# Designing a nanobody against a DUF1934 protein

The target was a DUF1934 domain-containing protein from Erysipelothrix sp. HDW6A.

Target sequence: MFNLIITITQKNSDDTTTLTDSHGSILNVDPSYLRILYTEPEGASVVLDVYEDEVSMKRHDTWLTQSVFHKSERTELIVSNEHGIVKFDVDVVSMRREENLLYIKYHLSQNNQHVDELEFECIWEPEE

Starting nanobody, numbered sequentially along the chain: QVQLVESGGGLVQPGGSLRLSCVASGFTLSVFDVNWFRQAPGKEREFVAGVRGLDGSTYYADSVKGRFTVSRDDAKNTVYLQMNSLKPEDTGVYYCKRSLKFLNIELWGQGTQVTVSS

The predicted pose of the binder on its target:
């Protein structure tokens, strides 16, 4: 029932690239807001809410992952399940969006200790 | 910069023991799931044992249960694999892998050789 192919590319600090093709859809509620919904091949569901200065992500599989990516302010990434919660700090290095693309490069840290640096790229295109 | 380095491999007699270390630099290891894999020549890389980042629980492949133990020392940013009662079938290059499965990202170490022979 999905009308789009959502291609996710993630790169971490050792240049390992993960590429995932997902089925998804896009909802525009007004010109300044974009909601991207997709299900990863292994079953995780993802919601991205894209605003002018920030992106909100919710990823649900065995764990619930919630993050805000703000282009100028430090935010949190929160991972939770029935056993507990872990929090990380998020600092966006660069963020841009284009007609068919969302890109976020960010640092992830915990207690002022570096965890990783990540590049997230989301491209969407019509299914044929 | 961001690295996982395995050490502690070597040549050992059947029935012997080795302890492998997976030391992280440039990042905090305890938030990651850490898994040990091994690869014998001409074979595919296979899972051996691991520890979950969130709750510290450990899990093992059937072929190593009762012989191998995973532990974690957060103060040293290190995960260990204690290997006892080693068999020639345990021979291979042992790798540690960290993963943030909640973000679908992984980092592999470069490996350490374990050889079990008489």
């Amino acid at each position: 029932m999905f009308n789009l192919i959502i291609t996710i590319t993630q790169k971490n600090s050792d240049d390992t690239t993960t590429l995932t093709d997902s089925h998804g859809s896009i909802l525009n509620v007004d010109p300044s807001y974009l909601r991207i919904l997709y299900t990863e091949p292994e079953g995780a569901s993802v919601v991205l809410d894209v605003y002018e200065d920030e992106v909100s992500m919710k990823r649900h599989d065995t764990w619930l992952t919630q993050s805000v990516f703000h282009k100028s302010e430090r935010t949190e990434l929160i991972v939770s399940n029935e056993h507990g919660i872990v929090k990380f700090d998020v600092d966006v290095v660069s963020m841009r969006r284009e007609e068919n693309l969302l890109y976020i490069k960010y640092h992830l840290s915990q207690n002022n200790q570096h965890v990783d640096e990540l590049e997230f790229e989301c491209i969407w295109e019509p299914e044929e | 910069q961001v690295q996982l380095v395995e050490s502690g491999g070597g040549l050992v007699q059947p029935g012997g023991s080795l302890r492998l270390s997976c030391v992280a630099s440039g990042f905090t290891l305890s938030v990651f799931d850490v898994n040990w894999f091994r690869q014998a020549p001409g074979k595919e890389r296979e899972f051996v044992a691991g520890v979950r980042g969130l709750d510290g629980s450990t899990y093992y492949a059937d072929s190593v249960k009762g012989r191998f133990t995973v532990s974690r020392d957060d103060a040293k940013n290190t995960v260990y694999l204690q290997m006892n009662s080693l068999k020639p079938e345990d021979t291979g290059v042992y790798y540690c892998k960290r993963s943030l499965k909640f973000l679908n990202i992984e980092l592999w170490g470069q490996g350490t050789q374990v050889t079990v022979s008489s």

All structures and binding outcomes here were computed, not measured.

## Trial 1

F27V in the binder's CDR1 and I105K in CDR3 together scored below the starting design. One shrank an aromatic side chain and the other replaced a hydrophobic one with a charge. Neither design had a reliable pose, so contacts could not explain the drop.

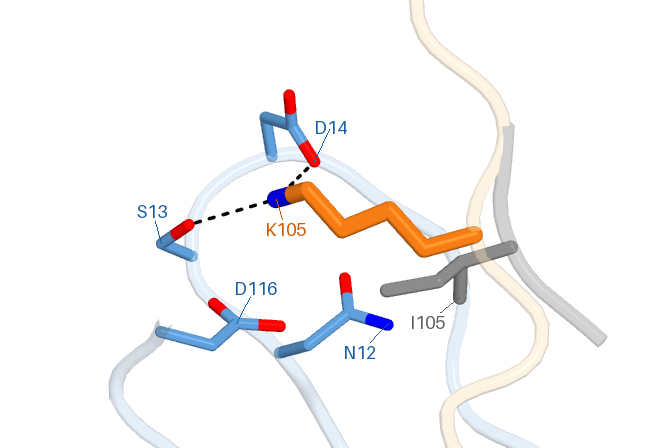
Binder I105K near target N12, S13, D14 and D116, with the old binder laid onto the new pose (old side chain gray, new orange, target residues blue). Here and below, any dashes link polar atoms that lie close in one sampled model; the text counts only contacts that most of the models share.

## Trial 2

G26P left predicted affinity about the same. Replacing flexible glycine with rigid proline in CDR1 did not settle the binder's placement, and the starting design remained the running best.

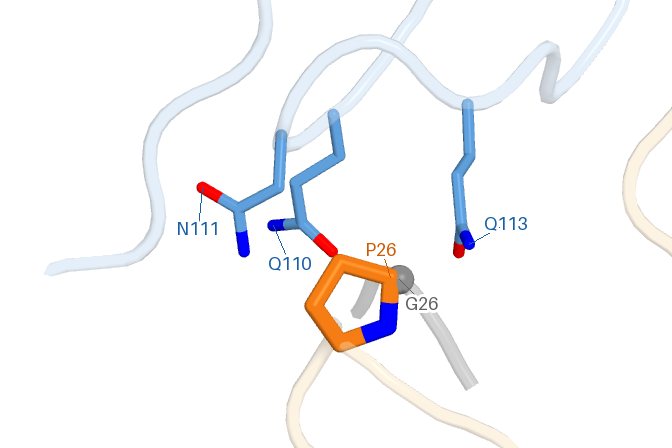
Binder G26P near target Q110, N111 and Q113, with the old binder laid onto the new pose.

## Trial 3

With R98G and L103Y, both in CDR3, predicted affinity fell. The loop lost a positive charge and gained an aromatic ring, but the pose stayed too uncertain to show which mattered. Both edits were dropped.

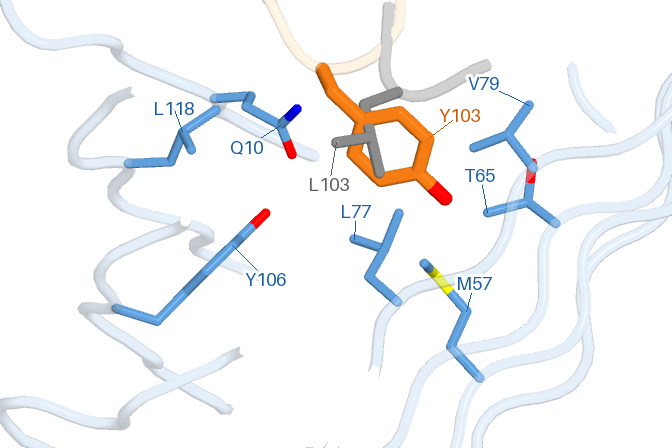
Binder L103Y near target Q10, L77, V79 and L118.

## Trial 4

L103Y, now paired with L107K in CDR3, scored level with the running best and was not kept. The pose was again unreliable. Comparison with trial 3 hinted that R98G had been the costly edit there, although L107K might have offset a cost of the tyrosine here.

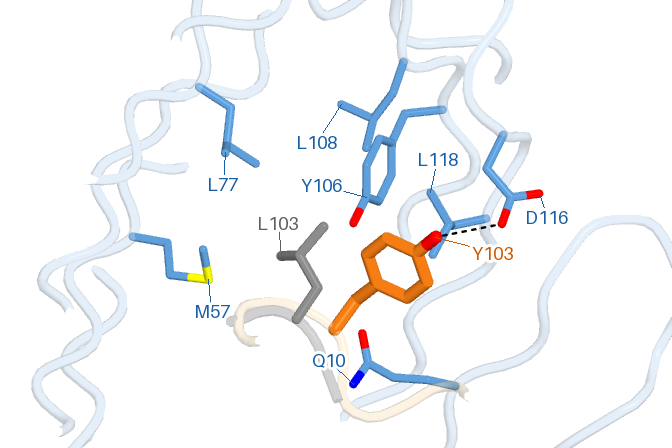
Binder L103Y near target Q10, L77, L108 and L118.

## Trial 5

F27M in CDR1 made no appreciable difference to predicted affinity. The phenylalanine had no dependable placement, and the flexible methionine only grazed target H114, apparently too little to matter. The starting design stayed in place.

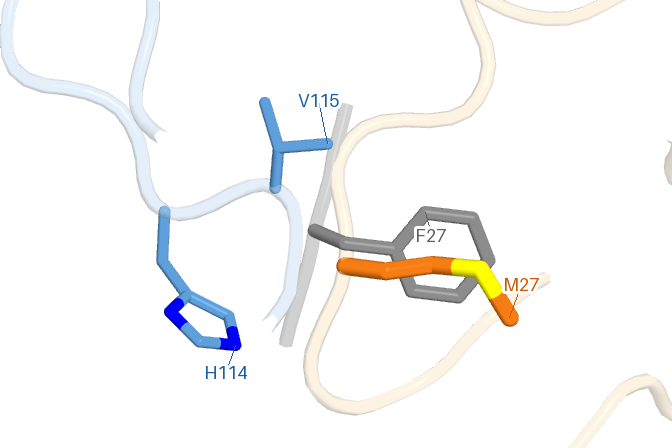
Binder F27M near target H114 and V115.

## Trial 6

The binder carrying N104D and I105V was predicted to bind more weakly than the running best. These edits added a negative charge to CDR3 and shortened its hydrophobic neighbor. With no trustworthy pose, the cause remained open, and neither was kept.

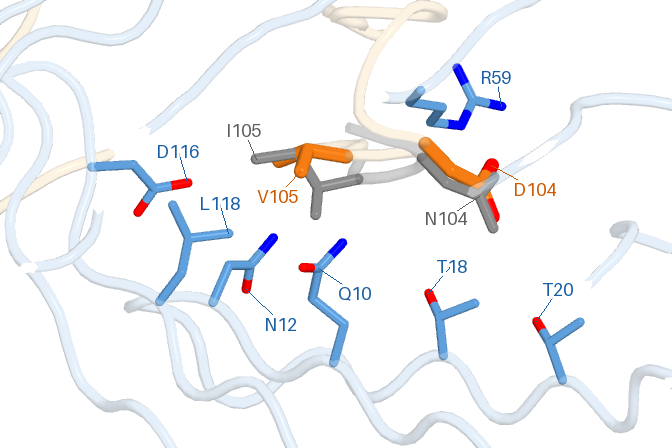
Binder N104D and I105V near target Q10, N12, T18, D116 and L118.

## Trial 7

G26N and T28L in CDR1 scored above the starting design, and this variant became the running best. Contacts could now be read with confidence. Binder L28 rested against target Q113 and formed a backbone-to-backbone hydrogen bond with H114, both on a strand, while binder N26 only brushed H114.

Such a bond needs no particular side chain, but leucine's larger nonpolar surface may have helped hold the backbone in place. The edits came together, so neither could take sole credit.

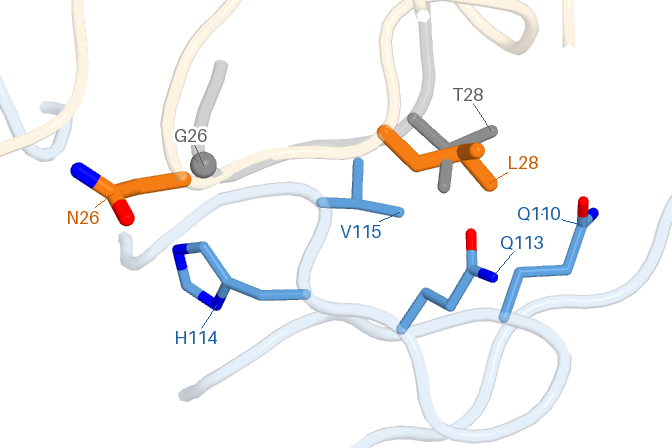
Binder G26N and T28L near target Q110, Q113, H114 and V115.

## Trial 8

Predicted affinity fell with L28D in CDR1 and I105V in CDR3, and both were discarded. In the running best, binder L28 had lain against target Q113 and bonded to H114, while binder I105 had covered target Q10, D116 and L118. Afterward the pose was uncertain again. Both edits removed nonpolar surface from contact sites, so either could have been responsible.

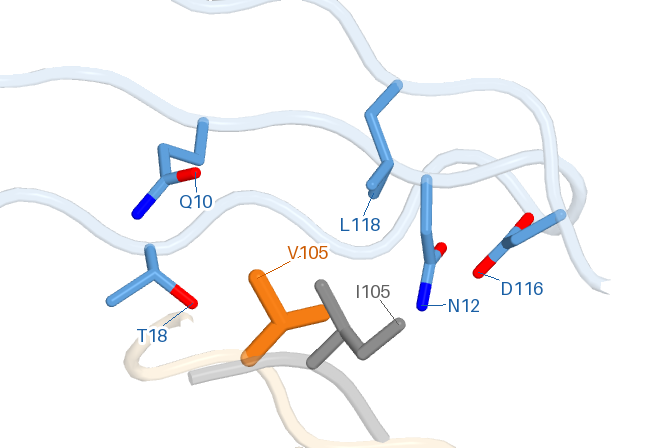
Binder I105V near target Q10, N12, D116 and L118.

## Trial 9

F102P in CDR3 was predicted to bind far more tightly and was carried forward. The phenylalanine had touched target L77, V79 and F88. Proline kept V79, gave up the other two and met W63 in a target loop. Elsewhere, binder R52 gained contact with target H83, and binder L54 with H83 and G84. Binder I105 lost target Q10, and binder E106 lost a backbone hydrogen bond to target N12.

Proline restricts the backbone, and its ring sits well against aromatic side chains such as tryptophan. A stiffer, less bulky CDR3 may have let CDR2 settle closer to the target.

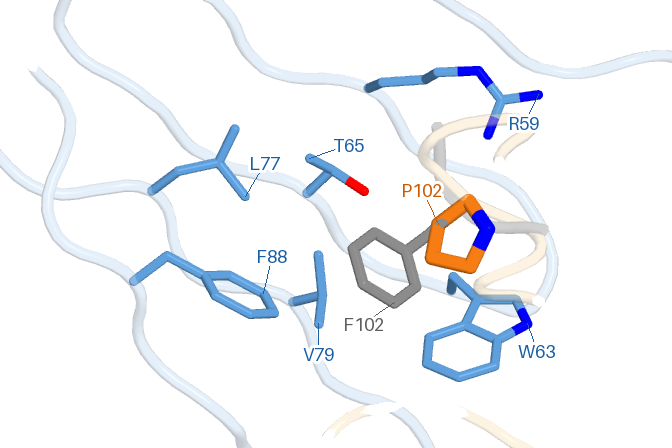
Binder F102P near target W63, L77, V79 and F88.

## Trial 10

D55S in CDR2 scored far below the running best and was rejected. The aspartate had both touched and hydrogen-bonded to target H83, whereas serine kept only the touch. Binder R52 also lost its packing against H83, and binder L54 lost target I85. Serine is shorter and uncharged, so the carboxylate's bond to histidine had probably steadied this whole part of CDR2.

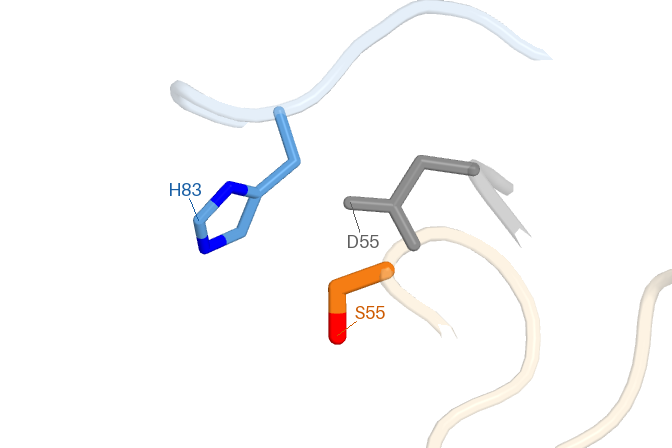
Binder D55S near target H83.

## Trial 11

With I105Y in CDR3, predicted affinity fell sharply, and the running best stood. Isoleucine had nestled against target D116 and L118, but with tyrosine the binder could no longer be placed reliably. The site may have needed a nonpolar side chain of about isoleucine's size. That also fitted the losses with lysine and valine, although those had come alongside other edits.

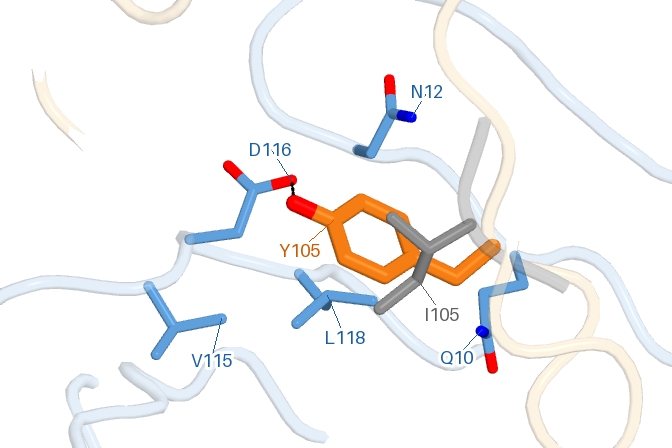
Binder I105Y near target Q10, N12, D116 and L118.

## Trial 12

N104F in CDR3 raised predicted affinity and gave a new running best. The asparagine had hydrogen-bonded to target T18. Phenylalanine gave that up, kept the backbone hydrogen bond to target N12 and lay against target Q10 and R59. Binder L100 also reached target W63.

Glutamine and arginine have long side chains with flat ends that can accommodate an aromatic ring. This packing seemed to be worth more than the lost polar bond.

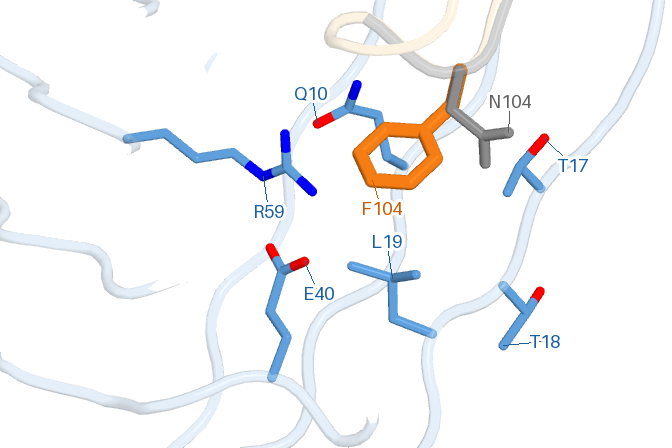
Binder N104F near target Q10, T18, E40 and R59.

## Trial 13

L54I in CDR2 and S99E in CDR3 together scored above the running best, and both were kept. Isoleucine touched the same target residues as leucine: W63, H83, G84, I85 and V86. Binder position 99 had no lasting target contact before or after, and binder L100 lost target W63. These contacts did not explain the gain, and neither edit was tested alone.

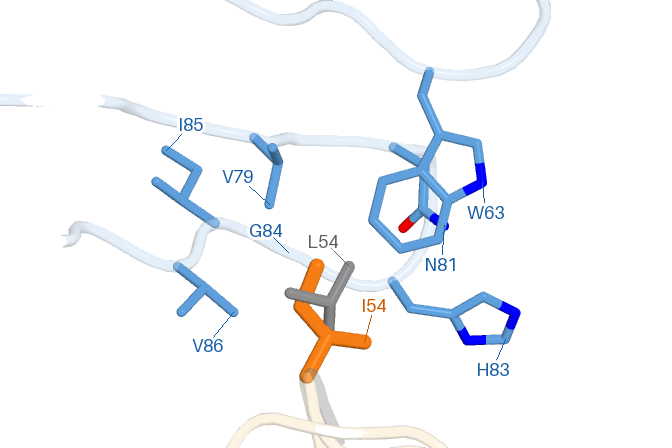
Binder L54I near target W63, H83, G84, I85 and V86.

## Trial 14

L100F and L107G, both in CDR3, left predicted affinity essentially unchanged and were not adopted. Binder L100 had touched target F88, and the larger phenylalanine added V79. Binder L107 had leaned on target D14, which glycine scarcely reached.

Binder V2 gained target S13, and binder R98 formed salt bridges with target D14 and D116. However, binder R52 lost its hydrogen bond to target H83, and binder D55 lost its packing there. The gains and losses may have canceled.

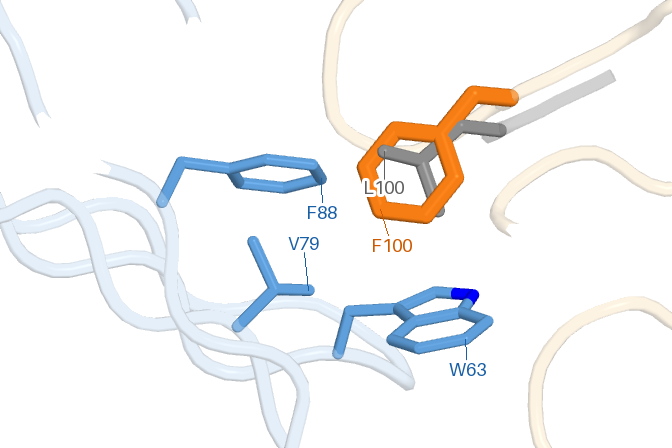
Binder L100F near target W63, V79 and F88.

## Trial 15

Combining L100F with K101P in CDR3 gave a binder predicted to bind more weakly, so the running best was retained. Phenylalanine again added target V79 to the F88 contact, while neither lysine nor proline at binder position 101 held a steady contact. Binder R98 gained a hydrogen bond to the backbone of target V115 and a salt bridge with D116, but binder R52 again lost its bond to target H83.

That loss accompanied both L100F variants, suggesting that the larger ring shifted the binder. A proline next to P102 may also have strained the loop, though its effect was not isolated.

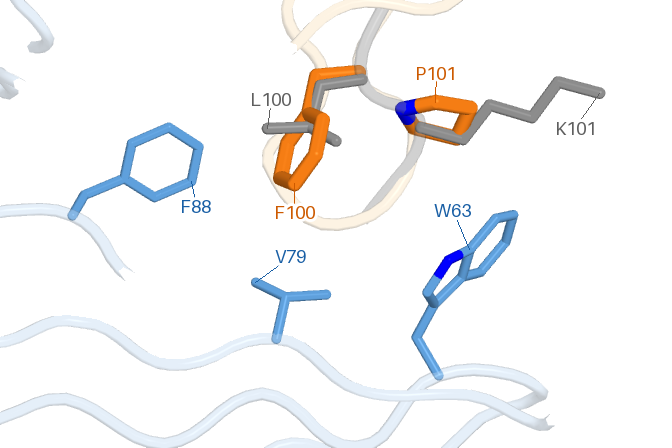
Binder L100F and K101P near target W63, V79 and F88.

## What the predictions favored

The overall best came from trial 13 and carried G26N, T28L, L54I, S99E, F102P and N104F. It had a confident modeled interface and scored far above the starting design.

Final sequence: QVQLVESGGGLVQPGGSLRLSCVASNFLLSVFDVNWFRQAPGKEREFVAGVRGIDGSTYYADSVKGRFTVSRDDAKNTVYLQMNSLKPEDTGVYYCKRELKPLFIELWGQGTQVTVSS

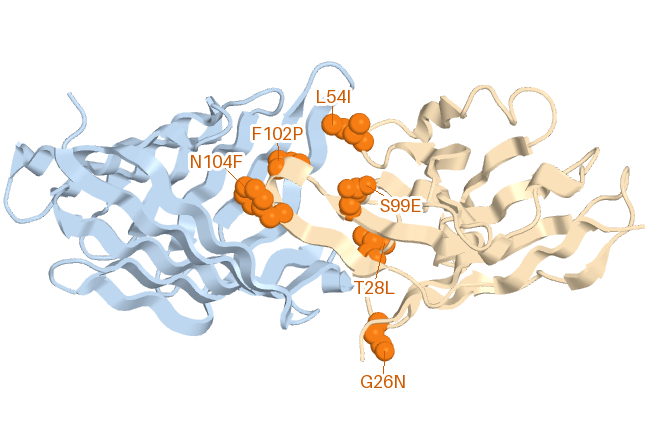
The final complex, with the target pale blue, the binder pale orange and side chains that differ from the start as orange spheres.

In CDR1, the predictions favored leucine at binder position 28, against target Q110 and Q113 and backbone-bonded to H114. Binder V31 and F32 added nonpolar cover for target V115, with V31 also reaching F88.

In CDR2, they favored hydrogen-bonding partners for target H83, supplied by binder R52 and D55. Beside these, a branched hydrophobic residue at binder position 54 covered target W63 and H83 through V86.

In CDR3, they favored proline at binder position 102 against target W63 and V79, an aromatic ring at 104 against target Q10 and R59, and isoleucine at 105 against target D116 and L118. Binder leucines 100, 103 and 107 met target F88, L77 and D14, respectively.

The clearest edits to avoid were serine at binder position 55 and tyrosine at 105. Paired edits also cautioned, less firmly, against aspartate at 28 or 104, glycine at 98, proline at 101, and lysine or valine at 105. Extra CDR3 contacts brought no predicted benefit when the hold on target H83 loosened.